A nanobody against an HMA domain-containing protein from Bacteroidota

The starting design was a 124-residue nanobody (VHH) that sat with its CDR2 and CDR3 loops against an HMA domain-containing protein from Bacteroidota, covering an acidic loop and the strands beside it. Nothing was measured in the lab: every structure and outcome here was computed.

Target sequence: MIEVFKTNVREASASIILVQKLLEHYPKSRISFDLEDCDRILRIEQKDVCPKKVSSVLAELGYFCEVLED

Starting nanobody sequence: QVQLQESGGGLVQAGGSLRLSCAASGRTSSIEVMGWFRQAPGKEREFVAAIRWIRGSTYDADSVKGRFAISRDNAKNTVYLQMNSLKPEDTAVYYCAASKSYRLSRRAEDYDYWGQGTQVTVSS

Numbering is sequential along each chain, not by an antibody scheme. In CDR2, R52 formed salt bridges with target D37 and D39, R55 lay against target V4 and L68, and Y59 touched target C38. In CDR3, Y102 covered target V4 and I41, R103 paired with target D34, and L104 and R106 met target C38. Each variant was built on, and compared with, the best design so far, called the template.

The first variant carried V33S in CDR1 with R55T and G56E in CDR2. Only R55 had steady contacts, resting on target V4 and L68 and hydrogen-bonding to the L68 backbone. The predicted interaction with the target was weakened, and the template stayed. No reliable pose emerged. Threonine may have been too short to reach the target, and glutamate may have been repelled by its acidic surface.

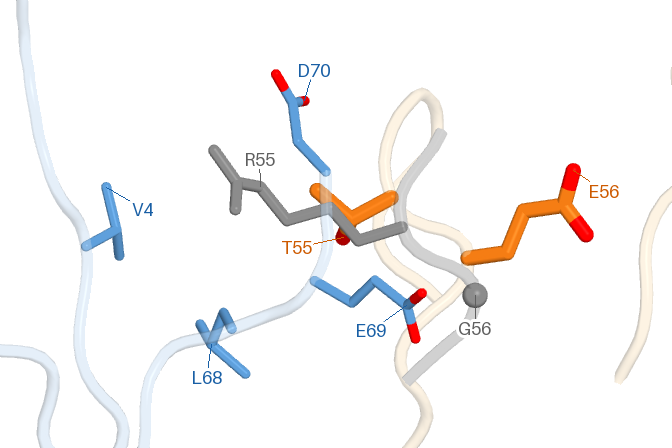
R55T and G56E near target V4, L68, E69 and D70, with old side chains in gray, new ones in orange and target residues in blue. Only one of the repeated predictions is pictured each time, with dashes for its possible hydrogen bonds; the text counts only contacts that most of the models share.

R52T, Y102S and R103Y replaced the arginine paired with target D37 and D39, the tyrosine on target V4 and I41, and the arginine paired with target D34. They left the nanobody a far weaker predicted binder and were dropped. The complex could not be modelled with confidence, plausibly because the salt bridges and a hydrophobic contact were removed together.

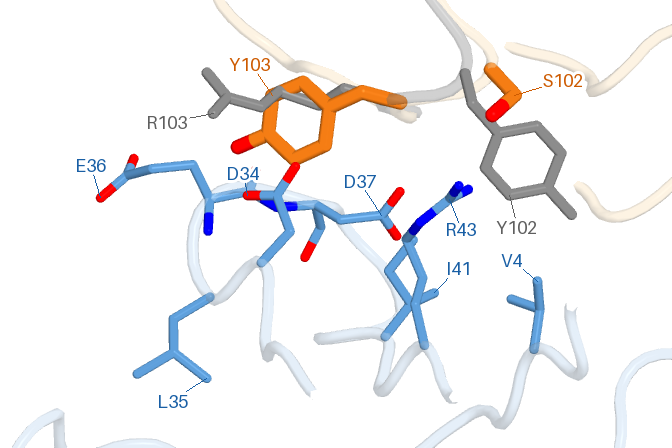
R103Y and Y102S overlaid on the template's pose, near target V4, D34, E36, D37 and I41.

Y59F and L104P changed two residues lying against target C38. The L104 backbone also hydrogen-bonded to target D37 and to the C38 backbone. For predicted binding, the pair was highly detrimental, and it was discarded without a trustworthy pose. Proline has no backbone NH and could have broken that pairing, though the lost tyrosine hydroxyl may also have mattered.

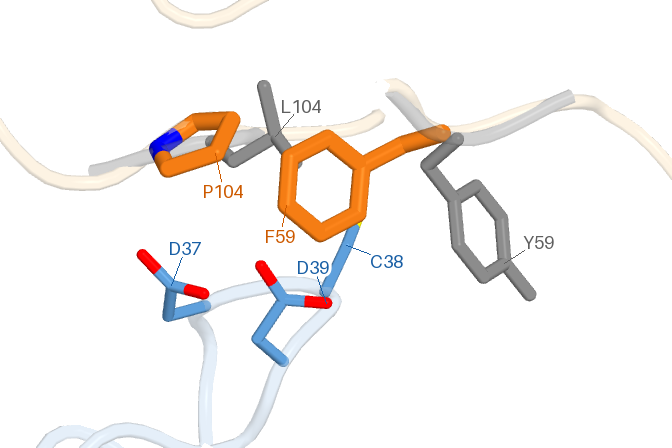
L104P and Y59F overlaid on the template's pose, near target D37, C38 and D39.

Y102S, L104R and R106N all fell in CDR3, where Y102 covered target V4 and I41 and the other two touched target C38. These replacements sharply reduced predicted affinity and were not kept. The binder's placement was uncertain. Serine probably left the hydrophobic patch exposed, and arginine may have fitted poorly in the leucine's place.

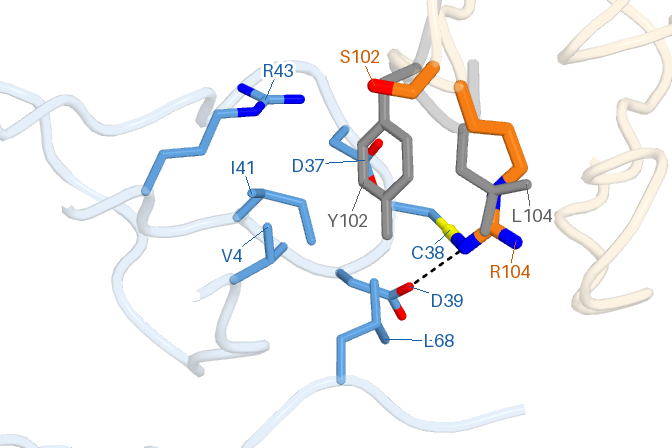
L104R and Y102S near target V4, D37, C38 and I41.

S57Y in CDR2 and R107K in CDR3 altered residues that only grazed target D39 and E36, respectively. The variant outperformed the template in predicted binding and took its place. Y57 lay against target L68 and hydrogen-bonded to the backbone of target E69, K107 still just brushed E36, and R103 rested more closely on target D34. The tyrosine's longer reach was a likely contributor, although the two replacements were not tested separately.

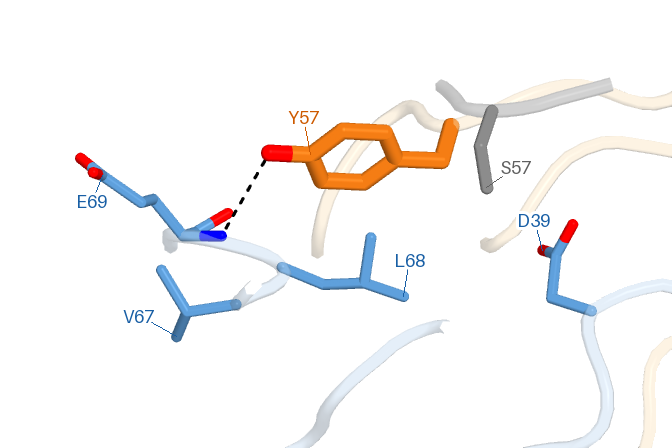
S57Y near target D39, V67, L68 and E69.

R103L, L104R and S105Y rewrote the middle of CDR3. R103 now formed salt bridges with target D34 and E36, L104 paired with the target's D37 and C38, and S105 skimmed that cysteine. In predicted binding, this was a large step backward, so the template remained. No dependable pose was found. Moving the positive charge one position along apparently did not compensate, though the bulky tyrosine may have interfered too.

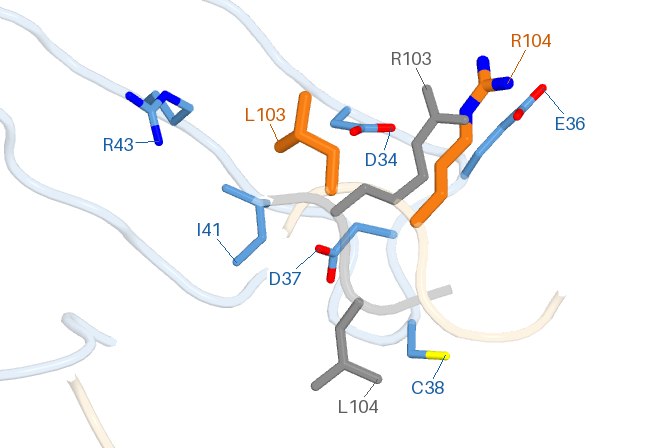
R103L and L104R overlaid on the template's pose, near target D34, E36, D37 and C38.

R55L, Y57T and L104N came next. In this template R55 touched target V4 and L68 and paired with target D70, Y57 met target L68 and E69, and L104 lay on target C38. The modelled interaction was greatly weakened, and the variant was set aside. Its contacts could not be assigned, but shortening both CDR2 side chains while making position 104 polar may have loosened both loops.

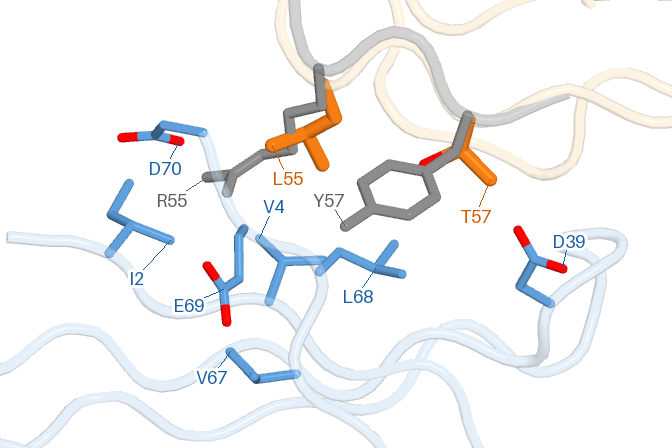
R55L and Y57T overlaid on the template's pose, near target V4, L68, E69 and D70.

Y57R, L104V and S105D replaced the tyrosine on target L68 and E69 and two neighbors at target C38. They left a much weaker predicted binder, which was not retained and had no well-defined pose. Aspartate would have added negative charge beside an acidic loop, and β-branched valine may have fitted less well than leucine.

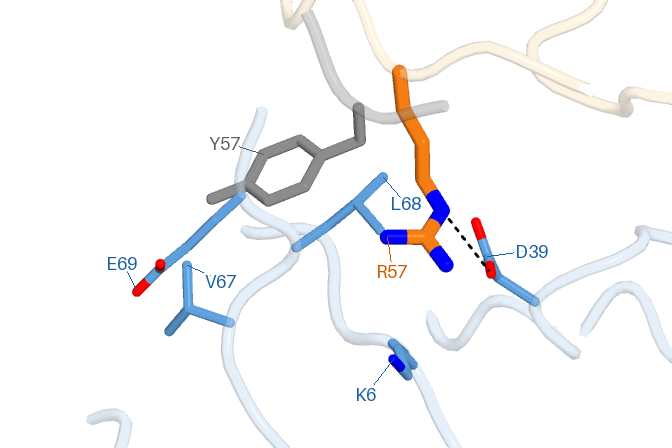
Y57R near target K6, D39, L68 and E69.

R55Y, Y57S and Y102L changed the arginine spanning target V4, L68 and D70, the tyrosine on target L68 and E69, and the tyrosine on target V4 and I41. For predicted binding, the set was beneficial, and it became the template. Y55 lay across V4, L68 and D70, and L102 kept the contacts with V4 and I41. The restored S57 only grazed target D39 and L68, so tyrosine there was dispensable in this setting. Better hydrophobic packing around V4 may have outweighed the lost polar bonds.

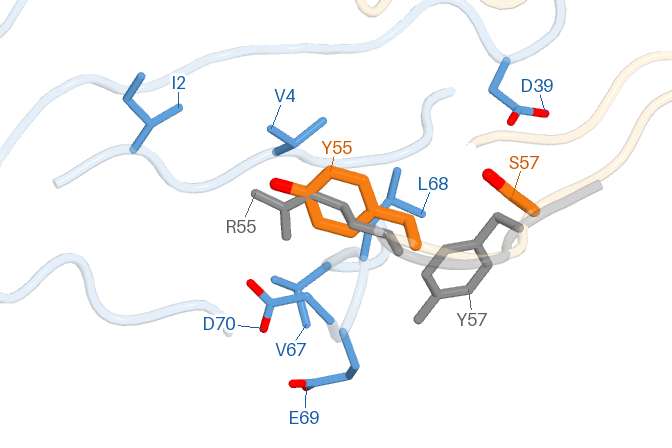
R55Y and Y57S near target V4, D39, L68, E69 and D70.

Y55P, R103N and R106K replaced the new tyrosine on target V4, L68 and D70, the arginine paired with target D34, and the arginine on target C38. They greatly reduced predicted affinity and were rejected. The pose was unresolved. Proline could hardly have covered the ring's footprint, and neutral asparagine could not form a salt bridge.

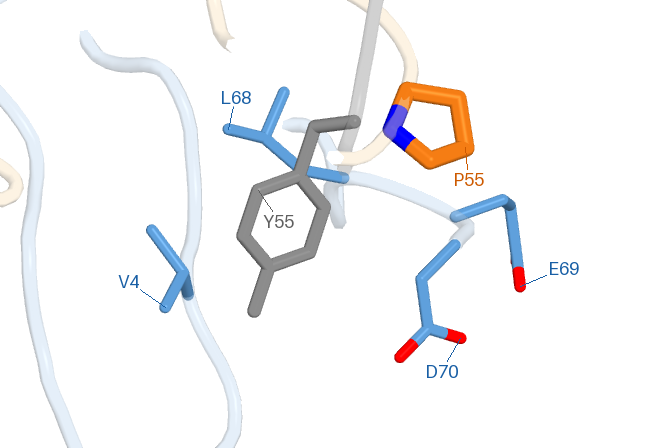
Y55P overlaid on the template's pose, near target V4, L68, E69 and D70.

L102I and R103Y changed the leucine on target V4 and I41 and the arginine running along target D34, E36 and D37. The variant fell far below the template in predicted binding and was dropped, with no convincing pose. As in every replacement of R103, its charge was lost, which seemed the likelier cause, although isoleucine's different branching could not be excluded.

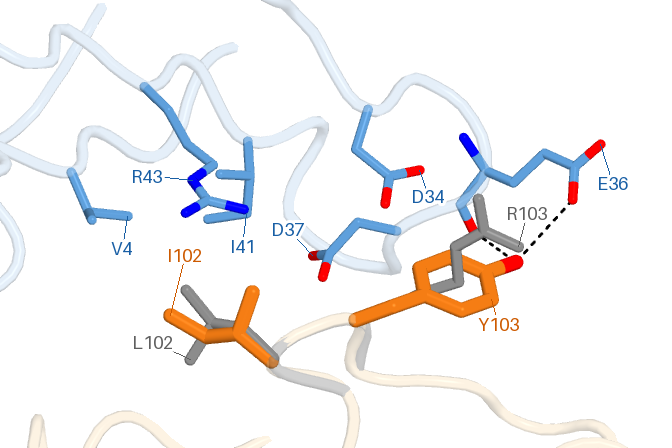
R103Y and L102I near target V4, D34, E36, D37 and I41.

R52T, Y55F and L104Y involved the salt bridges to target D37 and D39, the ring on target V4, L68 and D70, and the leucine on target C38. Predicted binding took a large step backward, and the template was unchanged. The binder could not be placed reliably. Losing the arginine or crowding the cysteine could each explain this, so little was learned about phenylalanine at 55.

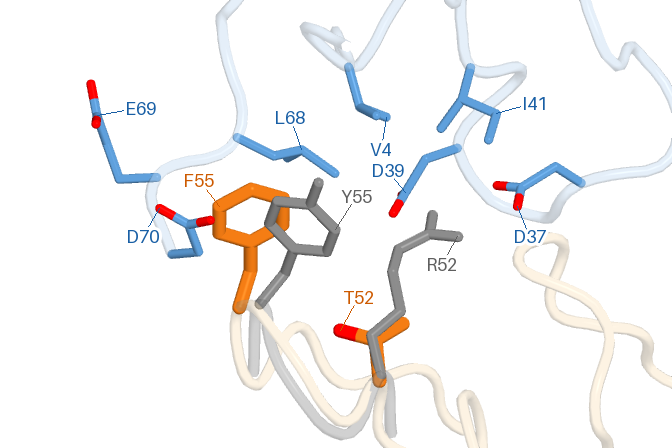
Y55F and R52T overlaid on the template's pose, near target V4, D37, D39, L68 and D70.

E32Q in CDR1 came with W53L and I54L in CDR2. Only I54 steadily touched the target, at D70. The predicted interaction was strengthened, and this variant became the template. L54 still lay on D70, Q32 and L53 made no lasting contact, and R52 no longer rested on target L68. The contacts did not explain the gain. Removing a negative charge or reshaping CDR2 may have helped indirectly.

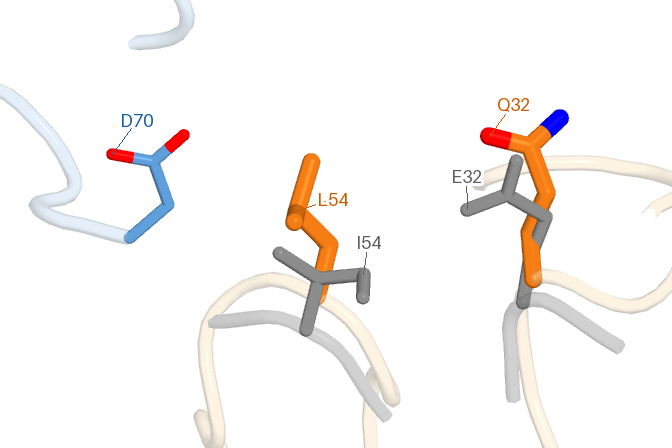
I54L and E32Q, with target D70.

Y55S, L104V and S105K replaced the ring over target V4, L68 and D70 and the two residues at target C38. They left the nanobody a far weaker predicted binder and were not carried forward. No credible pose resulted. Lysine's charge should suit the acidic loop, but any benefit was probably outweighed by the smaller side chains at 55 and 104.

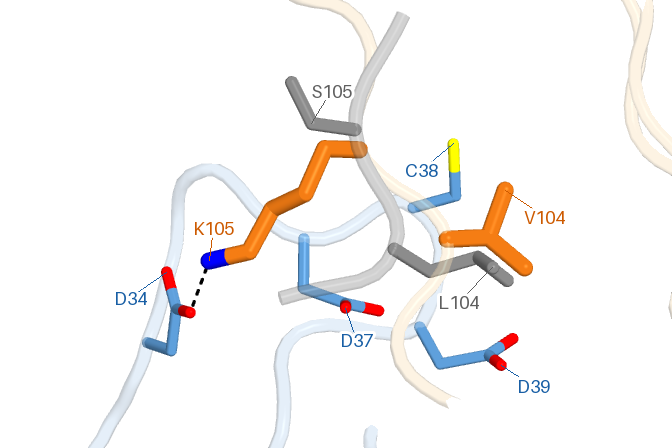
L104V and S105K near target D34, D37, C38 and D39.

Y55R, Y59F and L104D changed the same ring and two residues lying on target C38. For predicted binding, the combination was strongly detrimental, and the template stayed. The modelled pose was unreliable. Aspartate at 104 would have sat close to target D37 and D39, making repulsion one plausible cause.

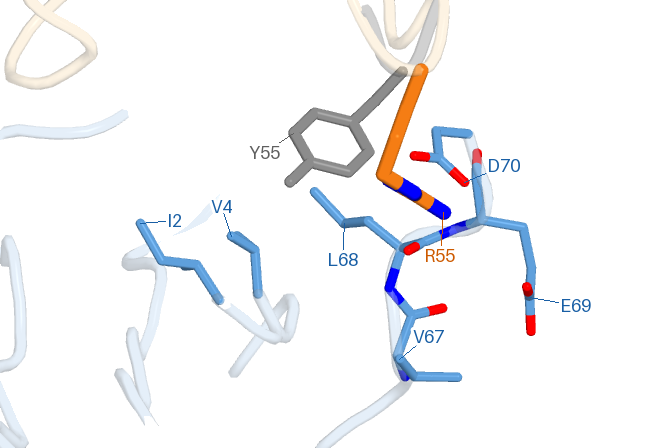
Y55R overlaid on the template's pose, near target V4, L68, E69 and D70.

Y55R and K107R restored two starting residues. Y55 covered target V4, L68 and D70, and K107 by now formed a salt bridge with target E36. The pair greatly reduced predicted affinity, gave no firm pose and was discarded. Both arginines had been compatible with the starting interface, so their fit seemed to depend on the surrounding residues. Losing the ring was a likely factor, but neither replacement was isolated.

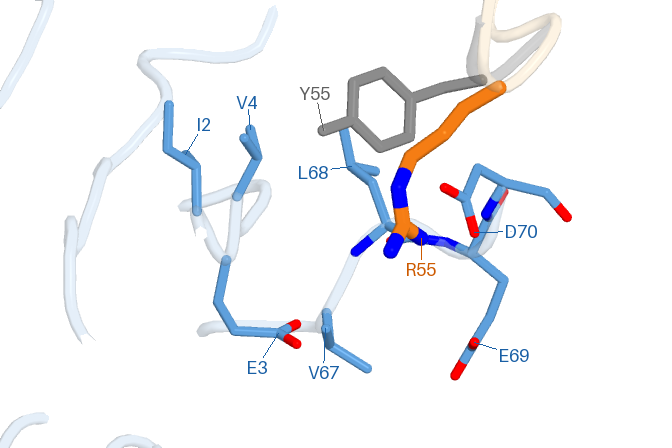
Y55R overlaid on the template's pose, near target I2, E3, V4, L68 and D70.

Y55G, Y59I and L104M replaced the tyrosine on target V4, L68 and D70 and two residues against target C38. The variant fell well short of the template in predicted binding, a large loss, and was not kept. Its pose was indeterminate. Glycine offered no side chain to cover the hydrophobic patch, and the other two may have disturbed the fit around the cysteine.

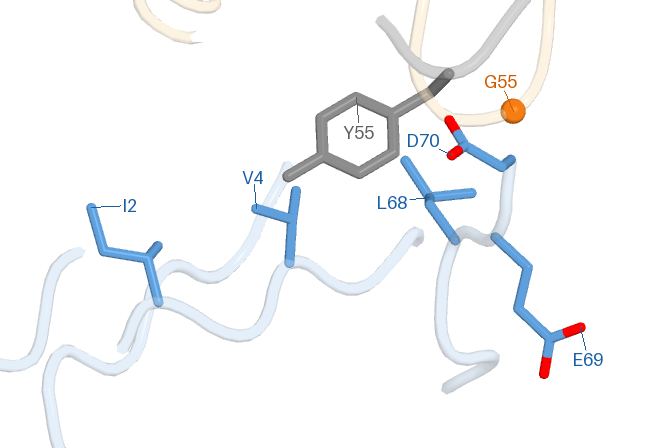
Y55G near target I2, V4, L68, E69 and D70.

The best design overall was the template that gained E32Q, W53L and I54L, on top of R55Y, Y102L and R107K. Its interface was modelled with confidence, and it was predicted to bind far better than the start.

Final nanobody sequence: QVQLQESGGGLVQAGGSLRLSCAASGRTSSIQVMGWFRQAPGKEREFVAAIRLLYGSTYDADSVKGRFAISRDNAKNTVYLQMNSLKPEDTAVYYCAASKSLRLSRKAEDYDYWGQGTQVTVSS

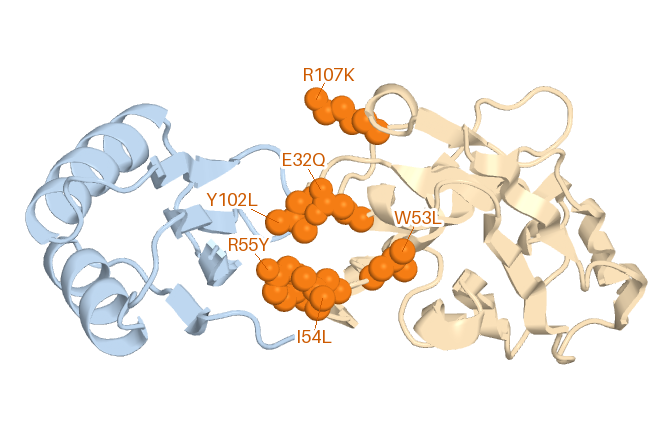
The final complex, with the target in pale blue, the binder in pale orange and side chains that differ from the start as orange spheres.

The predictions favored positive charges facing the target's acidic loop: R52 for D37 and D39, R103 for D34, and K107 for E36. At the target's hydrophobic patch they favored a ring, Y55, over V4 and L68, and a nonpolar side chain, L102, on V4 and I41, with L54 beside target D70. Around target C38 they favored keeping Y59, R106 and L104, whose backbone paired with the loop.

They disfavored variants that neutralized R52 or R103, put small residues at 55 or 102, placed acidic residues near the loop, or replaced L104, even conservatively. Because replacements always came in groups, these preferences were inferred from combinations rather than shown for single positions.